The binder covers a broad surface of a RanBD1 domain-containing protein from Mycosphaerellaceae, made of strands bordered by loops and short helices and mixing hydrophobic and charged side chains. The structures and outcomes described here all come from computation, with nothing measured in the lab.

Target sequence: MASAAGQLSFKPVELFGGAITAETPTGWEDVSQIRQVPDTQEVFLHTEGFSSLVFDILERVENPSNNDIEALKFHLSDIIDSEPDAASSTILETASEFQLGKMVGIKCLSLVARVPAGEKMRGRANEPKGGVVVFVILVRLERVETDLVVSVNLPVMREGAVGEGGDVKEVEGLLEVGRKVRERVVGSLEVKDWGLFGEV

Starting minibinder, the first working design: RYRRKRRRFIILRGVKIDDERQQEILERFARIDDDEDDVEELLDYLLENGFYRLYRVAYVFFYILGRFRRRRRKRR

Co-folded model of the target and the binder:
């Protein structure tokens, strides 16, 4: 039986009107048919599950030391800080630098966390119960004082149940998927038109 | 002078539904901007009518991605 990551294929996409390009997984569909996506986001949802990929244009995070790892941690904290239980998150892969394949000299960092899924009103039987594995990818566009944050959100269907590892195999599979998606995004992401950011 | 671009209004694309059902789904999505209880009503509607893919999309959009919608407004 092939792993979920072994079944991934990728296609080129135009983002933000073609000003940014990347490769994204086939079967993860642009949600332009869903209302309420902010103009600064591009969002792709897996058609056969609950996973998603988000490209997010944000103001550059400033800190006194100009520390890129701290900026990445701030973005993670910002993503998860909407819930009181953010302290229950765990880091699965500590922050490290990555080399962008198409943008030499632009800083890219990433980490992986498992975070609470958030509050649900009903909690239906087939909804994720084990939190969300989140790959956070920070691309620092210093030229335009912008942080481009790319998130791969991989909800875990089962809780950490007692017994033969509970959710371990599921989480391992999700990590494999996330690493493949991250690898392709990091290798393909490119700003084609810097005018997107209102350069002077 | 370069200008920043707003790229998309959301439409239902790649989903095989008839026009009348599509319009009802779009109207329900539009209403959710104002009421969290409408999220659960939409999810129940989609499940009751067999729109399982749209159900998963709506679930992710409102419960997983909600933190991104509230927070990530660069262009103000």
């Amino acid at each position: 039986m092939a792993s979920a990551a072994g079944q991934l294929s990728f296609k080129p996409v135009e983002l933000f009107g073609g000003a940014i390009t990347a490769e994204t997984p086939t079967g993860w569909e642009d949600v332009s048919q869903i209302r309420q996506v902010p103009d600064t986001q591009e969002v792709f949802l897996h058609t056969e599950g609950f996973s998603s990929l988000v490209f997010d244009i944000l103001e550059r995070v400033e800190n006194p030391s100009n520390n890129d790892i701290e900026a990445l941690k701030f973005h993670l904290s910002d993503i998860i800080d909407s819930e009181p239980d953010a302290a229950s998150s765990t880091i699965l892969e500590t922050a490290s630098e990555f080399q962008l394949g198409k943008m030499v000299g632009i800083k890219c960092l990433s980490l992986v966390a498992r975070v609470p899924a958030g509050e649900k009103m009903r909690g239906r039987a087939n909804e994720p119960k084990g939190g969300v594995v989140v790959f956070v990818i920070l691309v620092r566009l210093e030229r335009v004082e912008t942080d481009l944050v790319v998130s791969v959100n991989l909800p875990v269907m089962r809780e950490g149940a007692v017994g033969e590892g509970g959710d371990v195999k599921e989480v391992e599979g999700l990590l494999e998927v996330g690493r493949k998606v991250r690898e392709r995004v990091v290798g393909s992401l490119e700003v084609k038109d810097w005018g997107l950011f209102g350069e002077v | 002078r370069y200008r920043r671009k707003r790229r998309r209004f959301i439409i239902l694309r790649g989903v095989k539904i008839d026009d009348e059902r599509q319009q009802e789904i779009l109207e329900r999505f539009a209403r959710i901007d104002d009421d969290e209880d409408d999220v659960e009503e939409l999810l129940d509607y989609l499940l009751e009518n067999g729109f399982y893919r749209l159900y998963r999309v709506a679930y992710v959009f409102f419960y997983i991605l909600g933190r991104f919608r509230r927070r990530r407004r660069k262009r103000r």

## Candidate 1

Changing R to S at binder position 13 is predicted to be harmless, with no clear benefit. This loop arginine only grazes target Q33, and serine finds no steady partner. The pose shifts, and the change is not kept.

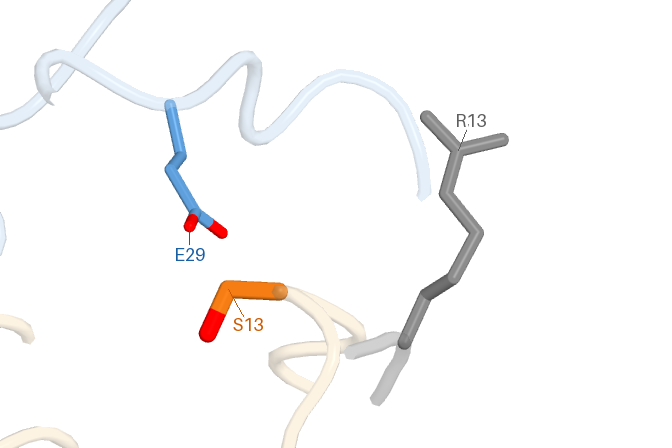
R to S at 13 near target E29, with the old binder overlaid on the new pose (old side chain gray, new orange, target residues blue). Each close-up shows one of several predicted models, with close polar atoms joined by dashes; some don't hold up in repeat predictions, and the text doesn't count them.

## Candidate 2

With R to I at position 76, predicted affinity rises. The terminal arginine has no steady contact, whereas isoleucine nestles against target T40, I57 and L196, a largely nonpolar spot that likely suits it better. The pose shifts, and binder Y2 reaches target F16 and L196. This becomes the working design.

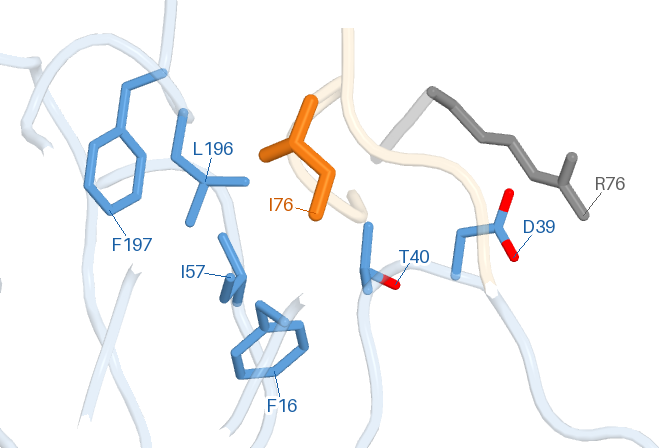
R to I at 76 among target T40, I57 and L196, with the old binder overlaid on the new pose.

## Candidate 3

L to D at position 43 and K to M at 74 give what is expected to be a much weaker binder. In the working design, L43 rests against target R124, and K74 hydrogen-bonds to the backbone of target I57, V144 and E145. The candidate cannot be placed reliably, so the cause stays unclear, and both changes are dropped.

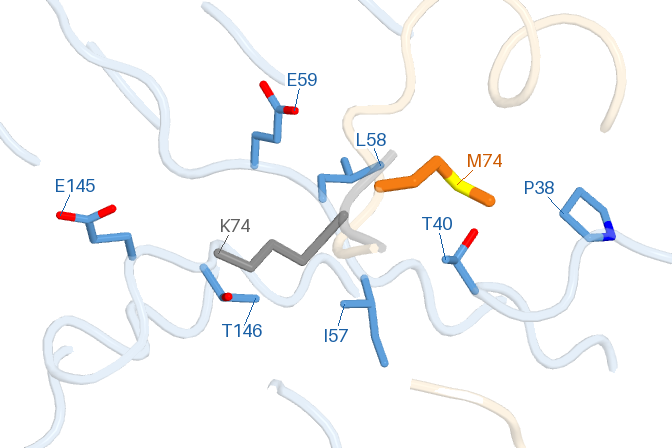
K to M at 74 near target I57 and E145, with the variant overlaid on the earlier pose.

## Candidate 4

Combining D to G at position 33 with F to Y at 68 outperforms the working design in silico. The loop glycine only brushes target R35. On helix 4, tyrosine keeps phenylalanine's contact with target I79, trades target V115, V132 and V134 for V54 and S151, and hydrogen-bonds to target N153. A ring with a polar tip plausibly suits this mixed patch, though neither change is tested alone. Both are carried forward.

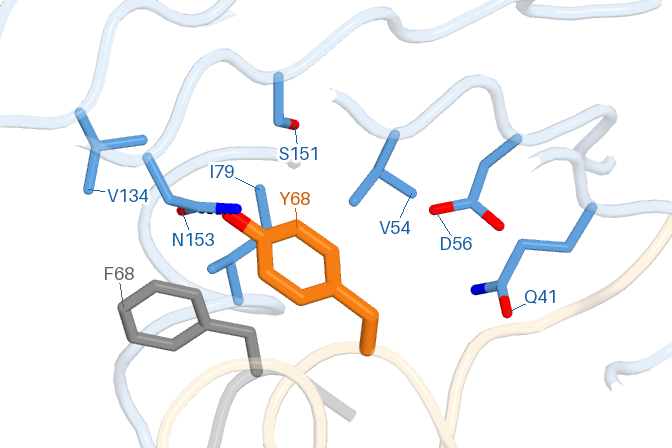
F to Y at 68 among target V54, I79, S151 and N153.

## Candidate 5

The changes are L to Y at position 12, A to E at 30, D to Y at 37 and Y to M at 59, and the modelled interaction gets weaker. Position 12 loses its hold on target E29, Q33 and I34. Methionine 59 still meets target F50 but leaves K120 and P128. These losses may outweigh a new hydrogen bond from binder E30 to the backbone of target Q36. None is kept.

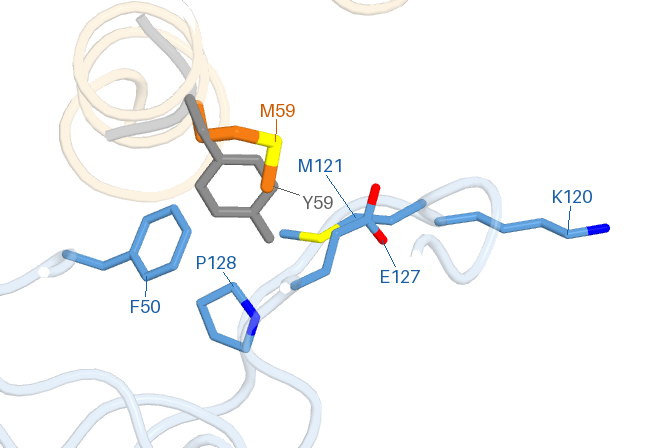
Y to M at 59 near target F50, E127 and P128.

## Candidate 6

V to T at position 60 and I to V at 64 leave predicted affinity about level. On helix 4, threonine loosens the contact with target L45 and F50, while the smaller valine still reaches target N153 and P155. The working design stays.

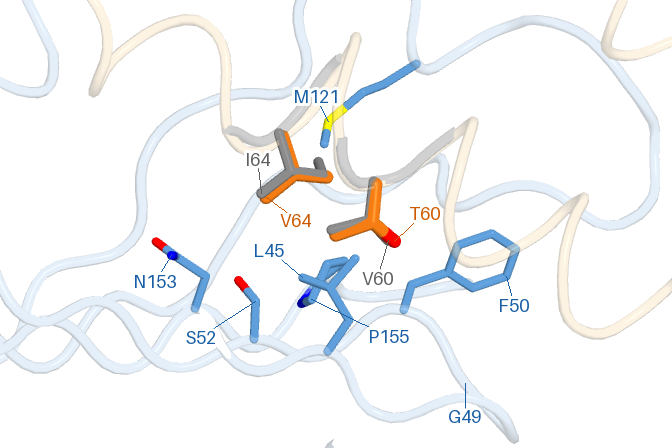
V to T at 60 and I to V at 64 near target L45, F50 and P155.

## Candidate 7

L to H at position 26 is predicted to be harmful. The helix 2 leucine lies against target I34, while histidine has no steady partner, and binder Y68 also loses contacts. A polar ring may fit this hydrophobic position poorly, and leucine is retained.

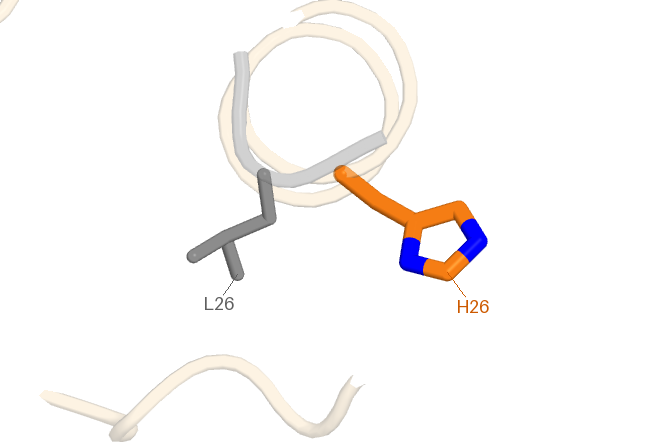
L to H at 26, with the old binder overlaid on the new pose and no target residue near enough to draw.

## Candidate 8

With E to L at position 36, Y to F at 63, R to N at 67 and Y to F at 68, the candidate underperforms in silico. Position 36 leaves target M121, position 67 swaps its salt bridge with target E83 for hydrogen bonds, and position 68 loses its hydrogen bond to target N153. That fits a useful role for the tyrosine hydroxyl without proving it. All are discarded.

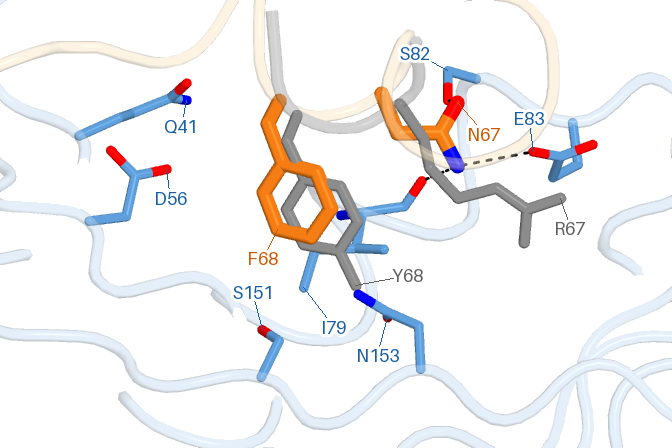
R to N at 67 and Y to F at 68 near target I79, E83 and N153.

## Candidate 9

F to Y at position 9, I to R at 10, R to H at 13 and R to E at 67 make predicted affinity fall sharply. Position 13 loses its salt bridge with target E29, and position 67 loses its contacts with target I79, E83 and P116. Glutamate may be repelled by this acidic region, though the other changes could contribute. None is adopted.

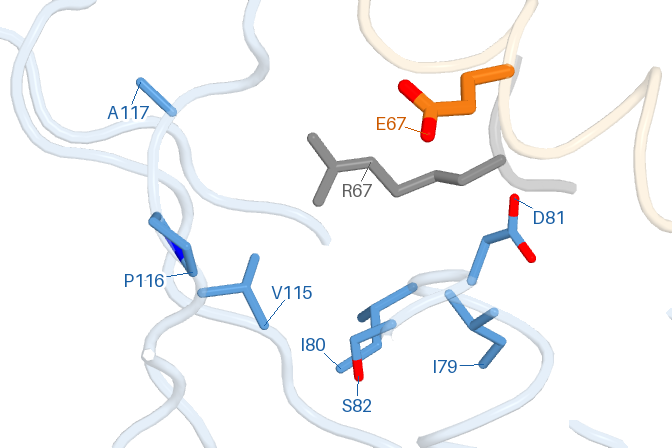
R to E at 67 near target I79, D81 and P116.

## Candidate 10

Together, Y to F at position 63 and R to M at 67 are predicted to be harmless. Phenylalanine sits more loosely on target K120. Methionine keeps arginine's contact with target I79 but not its salt bridge with E83, suggesting that this charge pair is dispensable. The working design is unchanged.

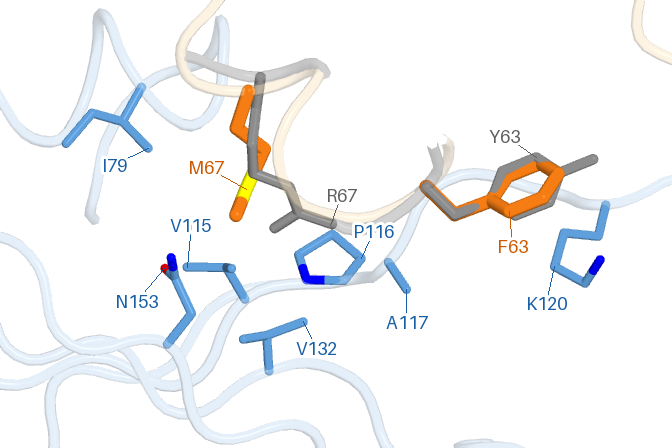
Y to F at 63 and R to M at 67 near target K120 and I79.

## Candidate 11

After I to V at position 76, the modelled interaction gets weaker. Valine touches the same target residues, T40, I57 and L196, so the contacts there do not explain the drop. With one carbon fewer, it may fill the site less well. Isoleucine stays.

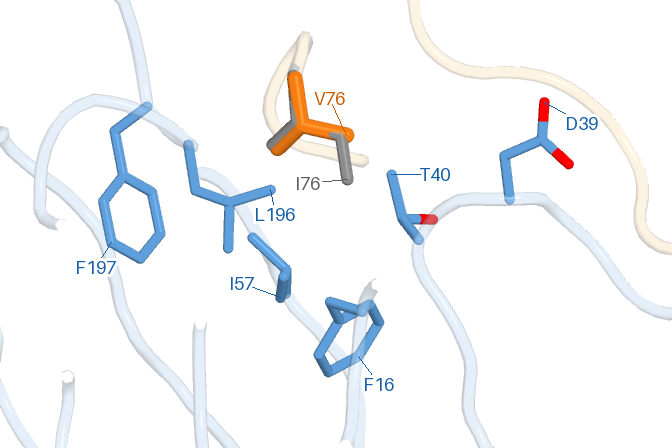
I to V at 76 among target T40, I57 and L196.

## Candidate 12

R to M at position 1, E to V at 36, D to L at 44 and R to Q at 73 yield what is expected to be a weaker binder. Position 36 leaves target M121, leucine 44 cannot form salt bridges with target R122 and R124, and glutamine 73 keeps target T40 but loses the salt bridge with D56. Lost charge pairing is a plausible cause, and the set is dropped.

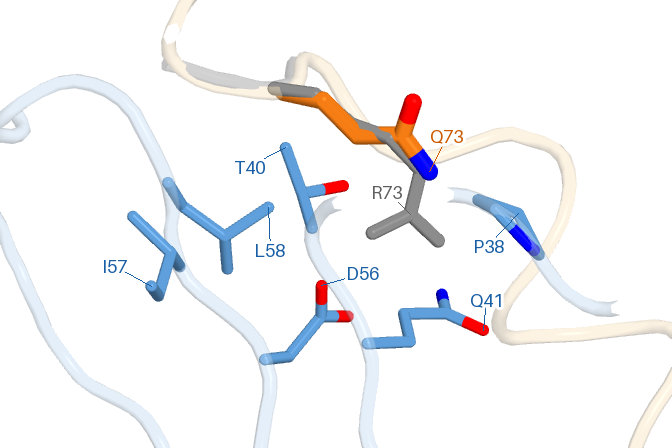
R to Q at 73 near target P38, T40 and D56.

## Candidate 13

For L to F at position 26 with R to M at 67, predicted affinity holds about steady. Methionine still lies against target I79 and E83. Phenylalanine loses steady contact with target I34, so staying hydrophobic may matter more at 26 than that contact does. The working design stands.

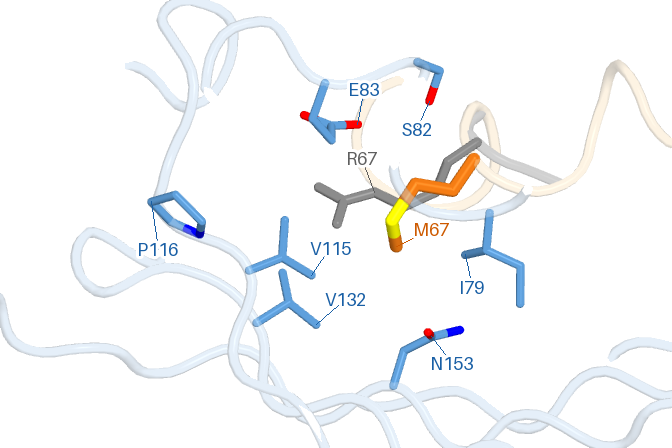
R to M at 67 near target I79 and E83.

## Candidate 14

F to E at position 29, E to L at 40, Y to F at 55 and R to F at 56 are predicted to be very harmful together. No dependable pose emerges. In the working design, F29 covers target I34, while E40, Y55 and R56 make polar bonds with target R124, E127 and E48 respectively. Removing so many complementary groups may be the cause, and none of the changes is kept.

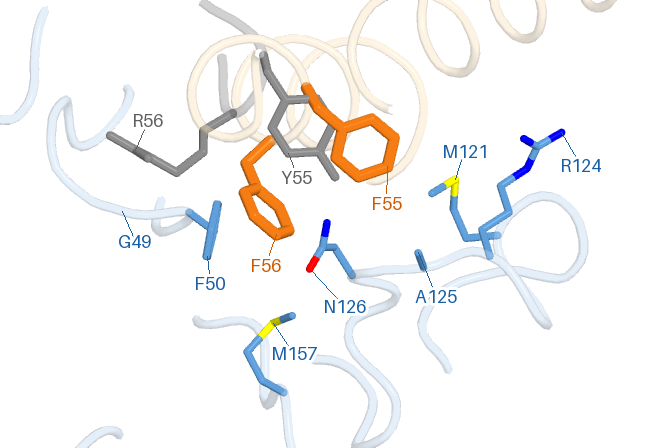
Y to F at 55 and R to F at 56 near target G49, F50 and R124.

## Candidate 15

Predicted affinity falls with R to Y at position 3, A to L at 30, V to L at 60 and Y to R at 63. Leucine 30 gains contact with target R35, but leucine 60 keeps target L45 while losing F50. Arginine 63 brings positive charge near target R124, where repulsion is plausible. The working design stays.

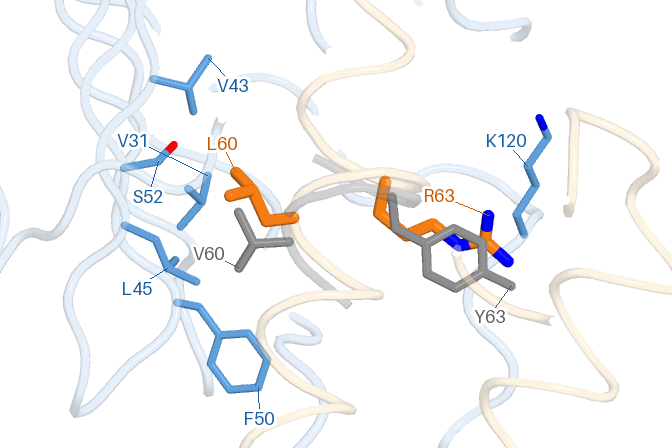
V to L at 60 and Y to R at 63 near target L45, F50 and K120.

## Candidate 16

On its own, Y to R at position 68 underperforms in silico. Arginine keeps contact with target I79 and a hydrogen bond to N153, but loses target V54, S151 and Q41. The ring's shape therefore seems to matter beyond the hydrogen bond, and tyrosine is retained.

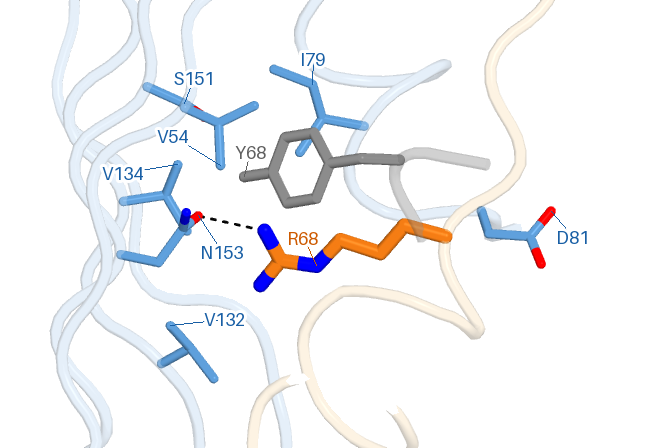
Y to R at 68 near target V54, I79 and N153.

## Candidate 17

With F to R at position 9, I to E at 10, R to E at 71 and K to M at 74, the modelled interaction gets weaker. Glutamate 10 sits near acidic target E29, and glutamate 71 forfeits salt bridges with target D56 and D78, so charge mismatch may be responsible. Methionine 74 loses the hydrogen bonds but stays on target I57 and L58, hinting that it does not alone explain candidate 3's lost pose. All are discarded.

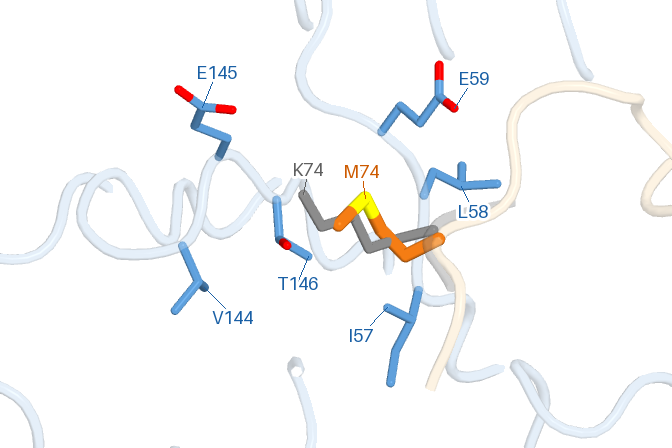
K to M at 74 near target I57, L58 and T146.

## Candidate 18

F to S at position 9, I to W at 11, L to F at 26 and R to M at 67 give what is expected to be a stronger binder. Where isoleucine only skims target Q33, tryptophan hydrogen-bonds to it and spreads over target E29, I34 and T47. Serine has no steady contact, while binder F26 meets target I34 and binder M67 meets target I79. Those last two changes are neutral together in candidate 13, which points to helix 1. Tryptophan's broad ring is the likelier contributor, but is not separated from the serine. All four are carried forward.

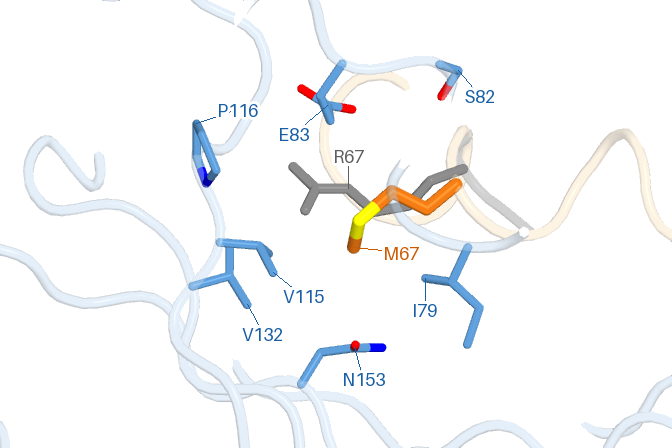
R to M at 67 near target I79 and E83.

## The best design

Candidate 18 is the best overall and far outperforms the start in silico, with a confidently modelled interface. It carries S9, W11, F26, G33, M67, Y68 and I76.

Final sequence: RYRRKRRRSIWLRGVKIDDERQQEIFERFARIGDDEDDVEELLDYLLENGFYRLYRVAYVFFYILGMYRRRRRKRI

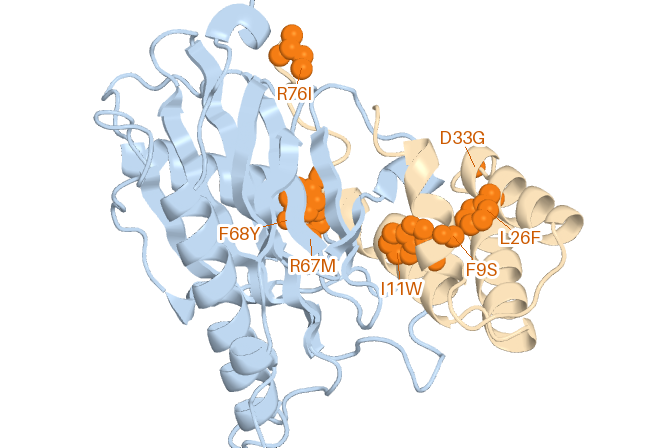
The final complex, target pale blue and binder pale orange, with side chains that differ from the start as orange spheres.

## What the target wants

The predictions favor isoleucine at binder position 76, against target I57 and L196, over arginine or valine. At 68 they favor tyrosine, spanning target V54, I79 and N153. Around target I34 they favor hydrophobic residues at 26 and 29 and, less certainly, tryptophan at 11. Binder Y55, Y59 and V60 cover target F50, while position 67 accepts arginine or methionine against target I79.

Evidence on charge comes mostly from combined changes. It favors acidic binder residues at 40 and 44 facing target R124, and arginines at 56, 71 and 73 facing target E48, D78 and D56. The predictions argue against histidine at 26, arginine at 68, and probably glutamate at 10, 67 or 71 and arginine at 63, where like charges lie nearby.